Designing a minibinder against a Bacillales spermine/spermidine acetyltransferase

The target is a spermine/spermidine acetyltransferase from Bacillales, or possibly one domain of it.

Target sequence: MLHLNTITKENWVKAISLRVREDQTKFVASNAVSLAQLNFLENFHAKGIYHGEEMIGFTLYGIDEDDHEYWIYRMMIDQKHQGKGYGLAAVKLVIDDIKNIKEEHHKTITLSYEPTNEHASYVYRKMGFQEIEGLIIGDEQVARFMFV

Starting binder, 88 residues: KRLTKEELEKMEAAAKALEPVLLRYEEIANSPVEEVKEFLRSKIKEIAKTEAYKEDKETYALVMIALFSKFLDPEKAEVVKEVLKEYD

In silico complex, binder last:
């Protein structure tokens, strides 16, 4: 079973050491960049994705300052742990965490991915995200999860 | 706010240069504070002498300060700022 832990001074270097496969690097910013960016974001959470005591992935999500809704800016599973269903489980963890911390007026979770990233498309659609037809931001396809 | 593709590329270059320093830091983080400070001075000076740093000092400084300010003790984070001022 996976769980989320906050990135702290005790685990941040481990987070930076995580890597996607070489053919995936064009789809996701490095964790070092994400942690640097965190200093300029309000209402964002950087979390390690854990299996037991091992950090196997990383995610960055929070309230976007432009639309005031939740976004997932980054999600990755370390290459050594891919192909085990952890991507689906990680997305579920983030959705559930947002459900627990959000306010009533927050209606959606938004994200985007390269249109050619078939794996991201599969994972997010399976978890209830729907691509917004024609909505491309920075060459990425936008998808949205709606809270009921 | 999401970063542009150009901003991401510049930050990735800086982060890549810092990675060996960050991984090595974890090994020595519990050493006497003056040894950790000297390690940081030495490694940051090595990076500051590279052509990549000279071409984009602002992004390198931003990434170094952002990471180290958040995750190091204030005393160690000040060393990073001091060294970067020497190469500003």
């Amino acid at each position: 079973m996976l769980h989320l832990n906050t990135i702290t001074k005790e685990n941040w270097v481990k987070a930076i050491s995580l890597r996607v496969r070489e053919d995936q690097t064009k789809f996701v910013a490095s964790n070092a960049v994400s942690l640097a960016q965190l200093n300029f974001l309000e209402n964002f959470h950087a979390k390690g994705i854990y299996h037991g005591e091992e950090m196997i992935g990383f995610t960055l999500y929070g309230i976007d300052e432009d639309d005031h809704e939740y976004w997932i800016y980054r999600m990755m599973i370390d290459q050594k742990h891919q192909g085990k269903g952890y991507g689906l489980a990680a997305v579920k963890l983030v959705i559930d965490d947002i459900k627990n911390i959000k306010e009533e007026h927050h209606k959606t979770i938004t994200l985007s991915y390269e249109p050619t990233n078939e794996h991201a498309s599969y994972v997010y659609r399976k978890m209830g995200f729907q691509e917004i037809e024609g909505l491309i931001i920075g060459d990425e396809q936008v998808a949205r999860f709606m809270f009921v | 706010k999401r970063l542009t593709k150009e901003e991401l590329e510049k930050m990735e270059a800086a982060a890549k240069a810092l990675e060996p320093v960050l991984l090595r830091y974890e090994e020595i983080a519990n050493s006497p504070v003056e040894e950790v400070k000297e390690f940081l001075r030495s490694k940051i000076k090595e990076i500051a002498k590279t052509e990549a740093y000279k071409e984009d000092k602002e992004t390198y400084a931003l990434v170094m300060i952002a990471l180290f300010s958040k995750f190091l003790d204030p005393e160690k984070a000040e060393v990073v700022k001091e060294v970067l001022k020497e190469y500003d």

The site runs from a largely hydrophobic helical surface, including target W12, V13, I16, V33, L35, A36 and F40, to a more polar region around Q37, E65, Y73 and R74. The binder meets it with its N-terminal loop, helix 1 and helix 4. All structures and binding outcomes here are computed, and it would take experiments to confirm them. Each step is made on the current lead, initially the starting binder, and compared with it.

1. Swapping E to M at position 26 probably makes little difference to predicted binding. Both side chains rest against target V13 from helix 1, which suggests that this contact does not need the charge. The starting binder remains the current lead.

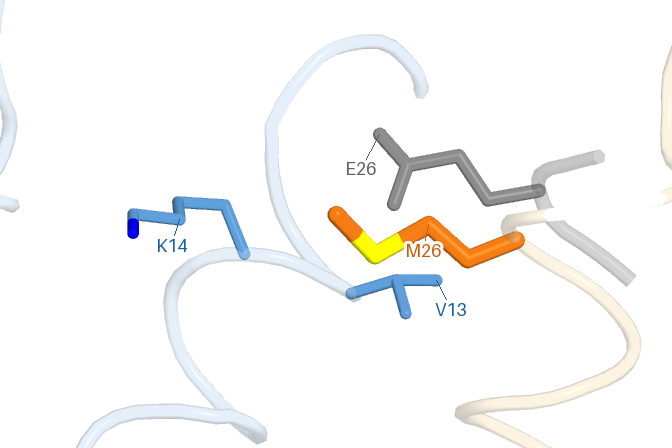
E to M at binder position 26 near target V13 and K14, with the old side chain gray, the new one orange and target residues blue. Each close-up shows one of several predicted models, with close polar atoms joined by dashes; the text counts only contacts that most of the models share.

2. After two swaps in helix 4, E to D at position 58 and F to L at position 71, predicted binding is weaker. Neither acid at 58 holds a steady contact with the target. Binder F71 spans target I7, T8, K9, W12 and L35, whereas leucine reaches only W12, and the salt bridge from binder D73 to target K9 also goes. Losing the broad ring is the likelier cause, though the swaps are not tested separately.

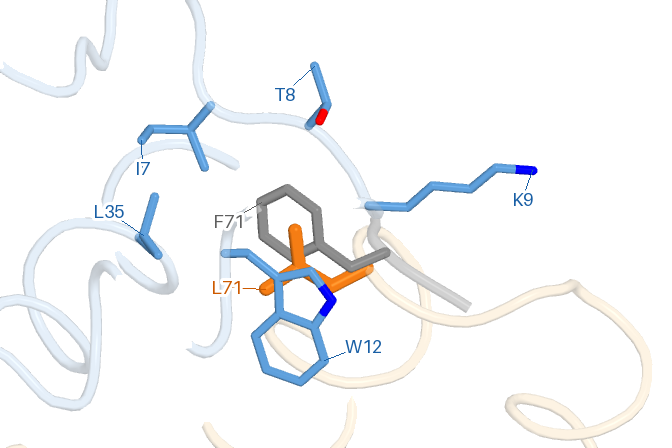
F to L at binder position 71, with target I7, T8, K9, W12 and L35.

3. For the variant with E to L at position 12, computed binding strength shrinks. The helix 1 glutamate hydrogen-bonds to both the backbone and side chain of target S30 and lies against V33. Leucine still touches S30, but its side chain cannot form those bonds, which plausibly explains the loss.

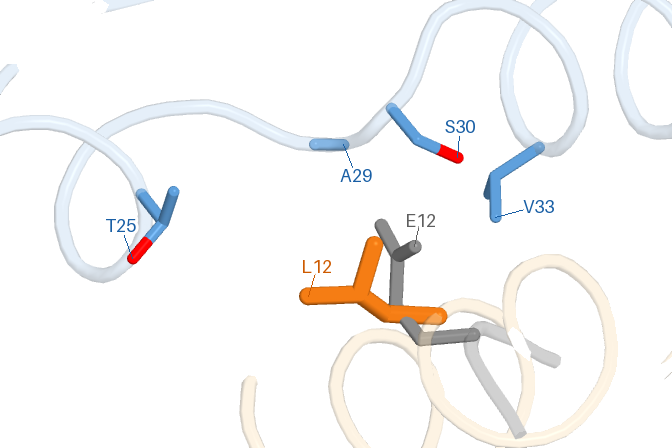
E to L at binder position 12, with target T25, A29, S30 and V33.

4. Once L is swapped to I at position 8, the binder is expected to grip more tightly than the current lead. In helix 1, leucine only grazes target A29, V33 and R74, while isoleucine settles against A29. Branching closer to the backbone may fit this small residue better, although binder K70 loses contact with target L38 and N39. This variant becomes the current lead.

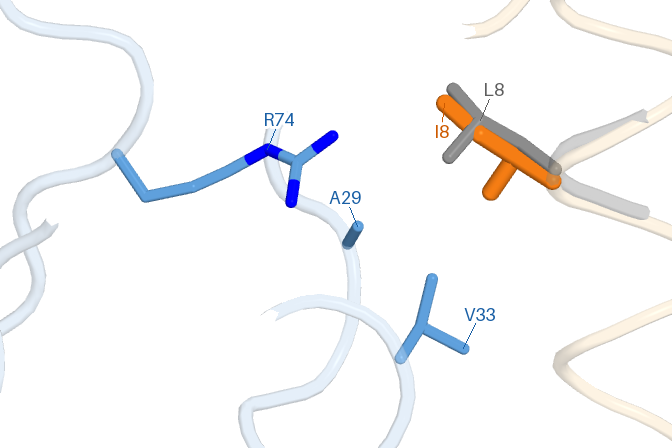
L to I at binder position 8, with target A29, V33 and R74.

5. Swapping A to V at position 66 is predicted to impair binding. Both residues sit in helix 4 against target A36, N39 and F40, so the extra bulk finds no new partner. Contacts shift elsewhere, with binder F71 leaving target L35, perhaps because valine crowds a close approach between helices.

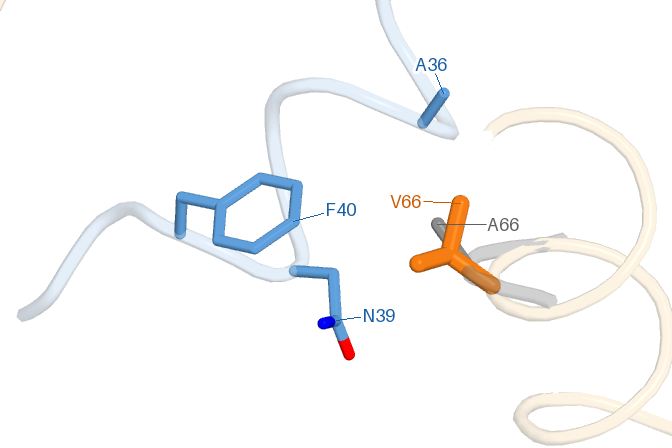
A to V at binder position 66, with target A36, N39 and F40.

6. Modelled binding after swapping E to Y at position 26 is weaker. Tyrosine touches target V13 just as glutamate does, so the local contact does not explain the result. Farther off, binder F68 leaves target W12 and binder D73 loses its salt bridge to target K9, which may contribute.

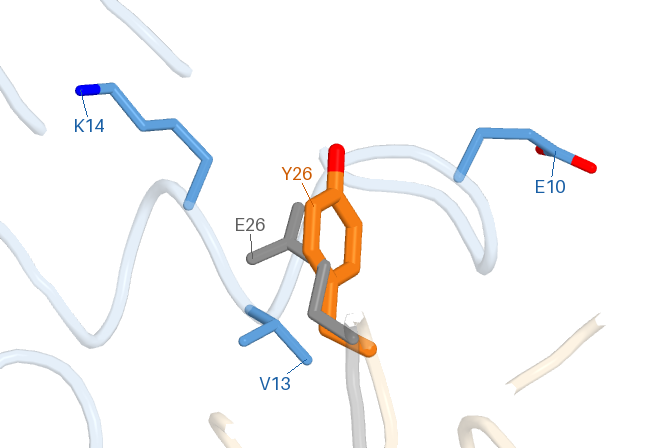
E to Y at binder position 26, with target E10, V13 and K14.

7. For the variant with E to A at position 9 and L to V at position 67, predicted binding strength grows. Binder position 9 has no lasting target contact either way, and V67 keeps leucine's partners, target W12, L35 and A36. Along helix 1, binder M11, L23 and Y25 gain target A36, I16 and W12 respectively, while binder L22 loses W12 and binder E26 loses V13. The helices may seat better, but neither swap can be credited alone. Both pass into the current lead.

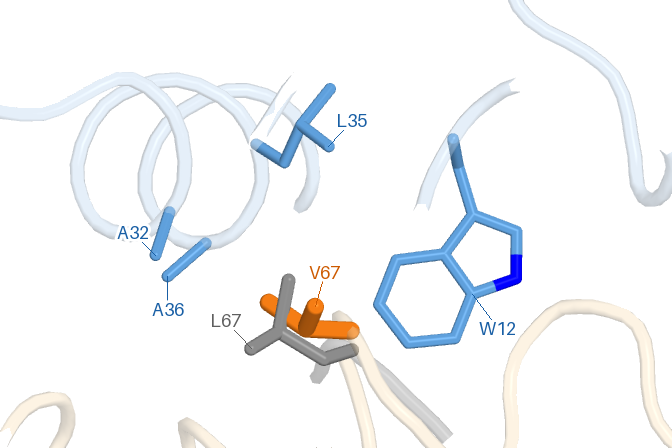
L to V at binder position 67, with target W12, A32, L35 and A36.

8. With K swapped to W at position 1, the binder is expected to hold far more loosely than the current lead. In the N-terminal loop, lysine makes backbone hydrogen bonds to target Q37 and Y73. Tryptophan trades the Y73 bond for one to target E65 and leans on Q37 and F40. The added packing apparently cannot make up for the altered bonding or the lost side-chain charge.

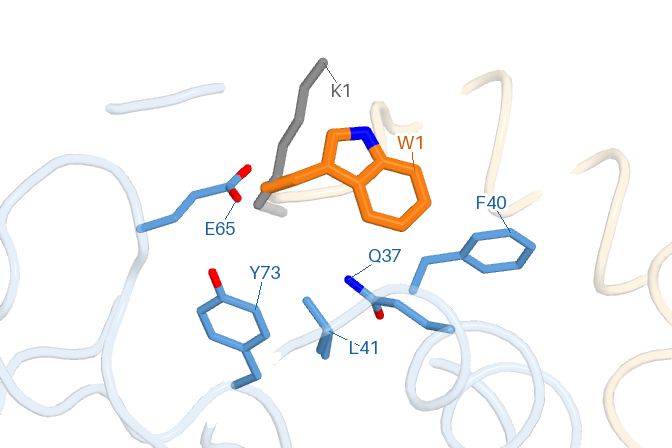
K to W at binder position 1, with target Q37, F40, L41, E65 and Y73.

9. Swapping L to V at position 23 sharply impairs computed binding. Leucine reaches from helix 1 to target I16, whereas the shorter valine finds no stable partner, and binder V67 also loses target L35. Reach toward this hydrophobic patch seems to matter.

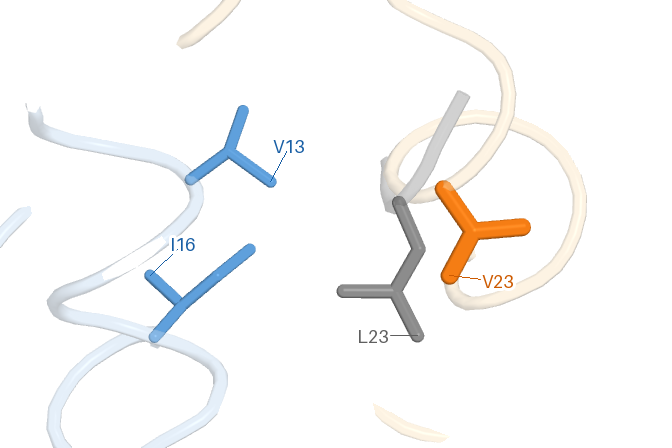
L to V at binder position 23, with target V13 and I16.

10. Binding after swapping E to R at position 12 is predicted to be far weaker. The binder can no longer be placed reliably, so arginine's contacts are unknown. Together with the leucine result, this suggests that target S30 favors a hydrogen-bond acceptor, which neither replacement side chain supplies.

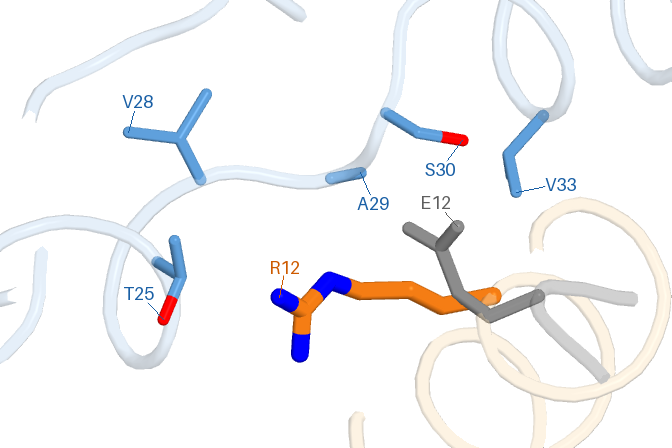
E to R at binder position 12, with target T25, V28, A29, S30 and V33.

11. For the variant with A to I at position 66, modelled binding strength falls steeply. Alanine sits against target N39 in the current lead, but with isoleucine the docking is too uncertain to read. Since valine also loses ground here, a shortage of room is a reasonable inference.

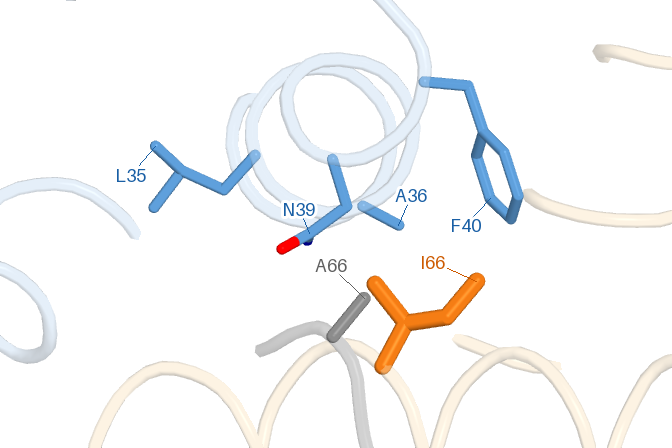
A to I at binder position 66, with target L35, A36, N39 and F40.

12. Once L to P at position 3 and L to S at position 62 are made, the predicted grip is far looser than the current lead's. The leucines cover target Q37 and F40 respectively, and the variant has no trustworthy bound arrangement. Proline may distort the loop and serine gives up hydrophobic surface in helix 4, but either or both could be responsible.

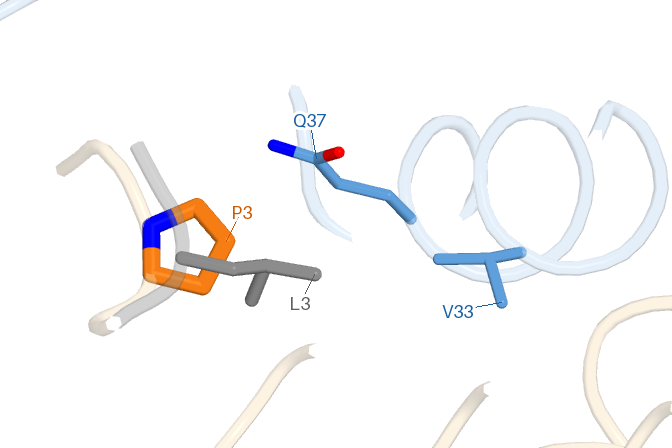
L to P at binder position 3, with target V33 and Q37.

13. Swapping I to E at position 8 is predicted to impair binding severely. Isoleucine by now only brushes target A29, V33 and R74, while glutamate contacts A29 and forms a salt bridge with R74. Those gains do not account for the outcome. Partly burying a charge may cost more than the bridge returns.

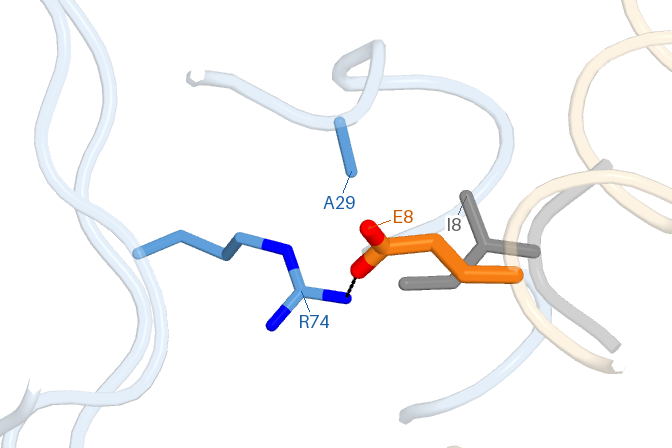
I to E at binder position 8, with target A29 and R74.

14. After M to V at position 11 and A to Q at position 66, computed binding is far weaker. In the current lead, methionine lies across target V33 and A36 and alanine meets N39, but the variant's placement is too doubtful to assign contacts. The result fits crowding at 66, though shortening binder M11 could also matter.

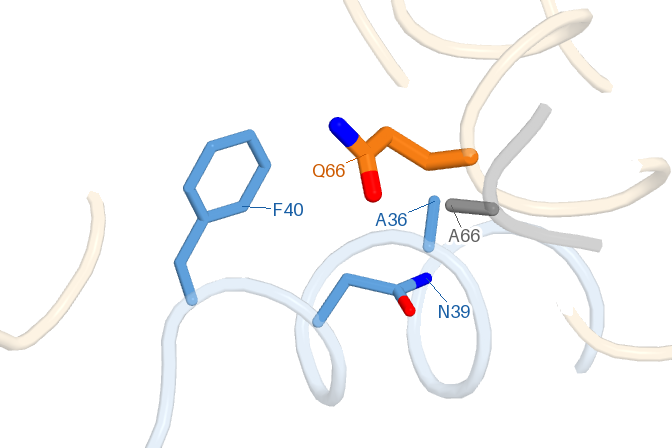
A to Q at binder position 66, with target A36, N39 and F40.

15. For the variant with K to Y at position 1 and Y to W at position 25, expected binding strength shrinks greatly. Binder W25 keeps the contacts with target W12 and V13. Binder Y1 retains the backbone bond to target Y73 and touches E65, but loses the bond to Q37. This echoes the tryptophan at position 1, without ruling out a cost at 25.

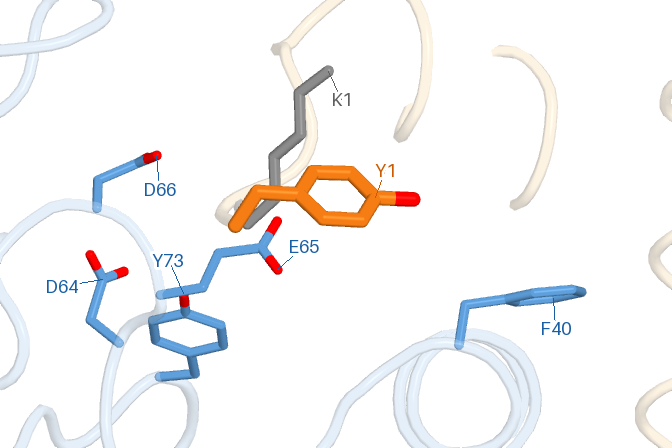
K to Y at binder position 1, with target F40, D64, E65, D66 and Y73.

16. Once L is swapped to F at position 22, the binder is predicted to grip more tightly than the current lead. Leucine touches only target I16, while phenylalanine extends from helix 1 across both I16 and W12. The larger aromatic face likely covers this patch better, even though binder L23 gives up its I16 contact. The swap is kept.

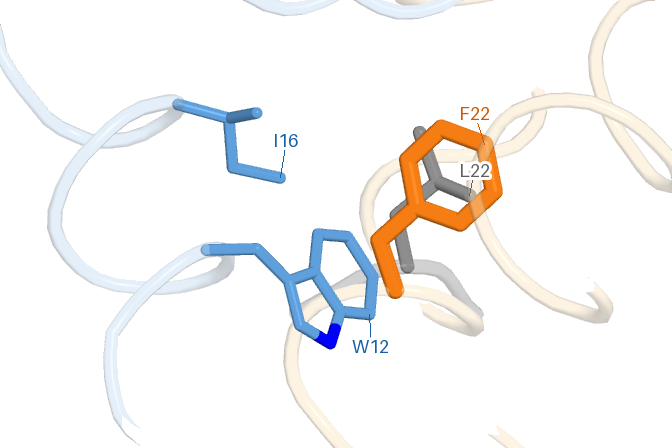
L to F at binder position 22, with target W12 and I16.

The best design comes from step 16 and carries L to I at position 8, E to A at position 9, L to F at position 22 and L to V at position 67. Its predicted binding is far better than the starting binder's, and its interface is modelled with confidence.

Final sequence: KRLTKEEIAKMEAAAKALEPVFLRYEEIANSPVEEVKEFLRSKIKEIAKTEAYKEDKETYALVMIAVFSKFLDPEKAEVVKEVLKEYD

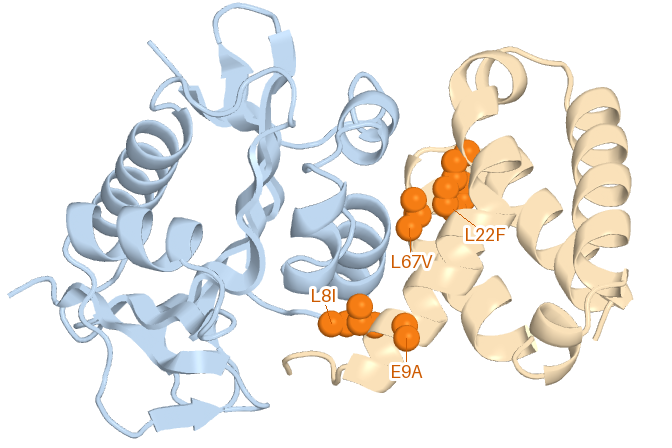
The final complex, with the target pale blue, the binder pale orange and the side chains that differ from the start as orange spheres.

The predictions favor broad hydrophobic cover around target W12, supplied by binder F22, Y25, V67, F68 and F71, with leucine preferred to valine at binder position 23. Nearby, binder M11 lies on target V33 and A36, and binder L62 on target F40. Isoleucine is the best residue tried at binder position 8, and a small alanine at 66, opposite target A36 and N39.

On the polar side, they favor glutamate at binder position 12 to accept hydrogen bonds from target S30, and lysine at position 1 beside target Q37 and E65. In the final model, binder R2, K5 and E19 also form salt bridges with target E140, E114 and R19 respectively, though no step tests them. The predictions argue against bulk at binder position 66, a large aromatic at 1, an acid at 8, loss of the carboxylate at 12 and, less certainly, loss of the ring at 71.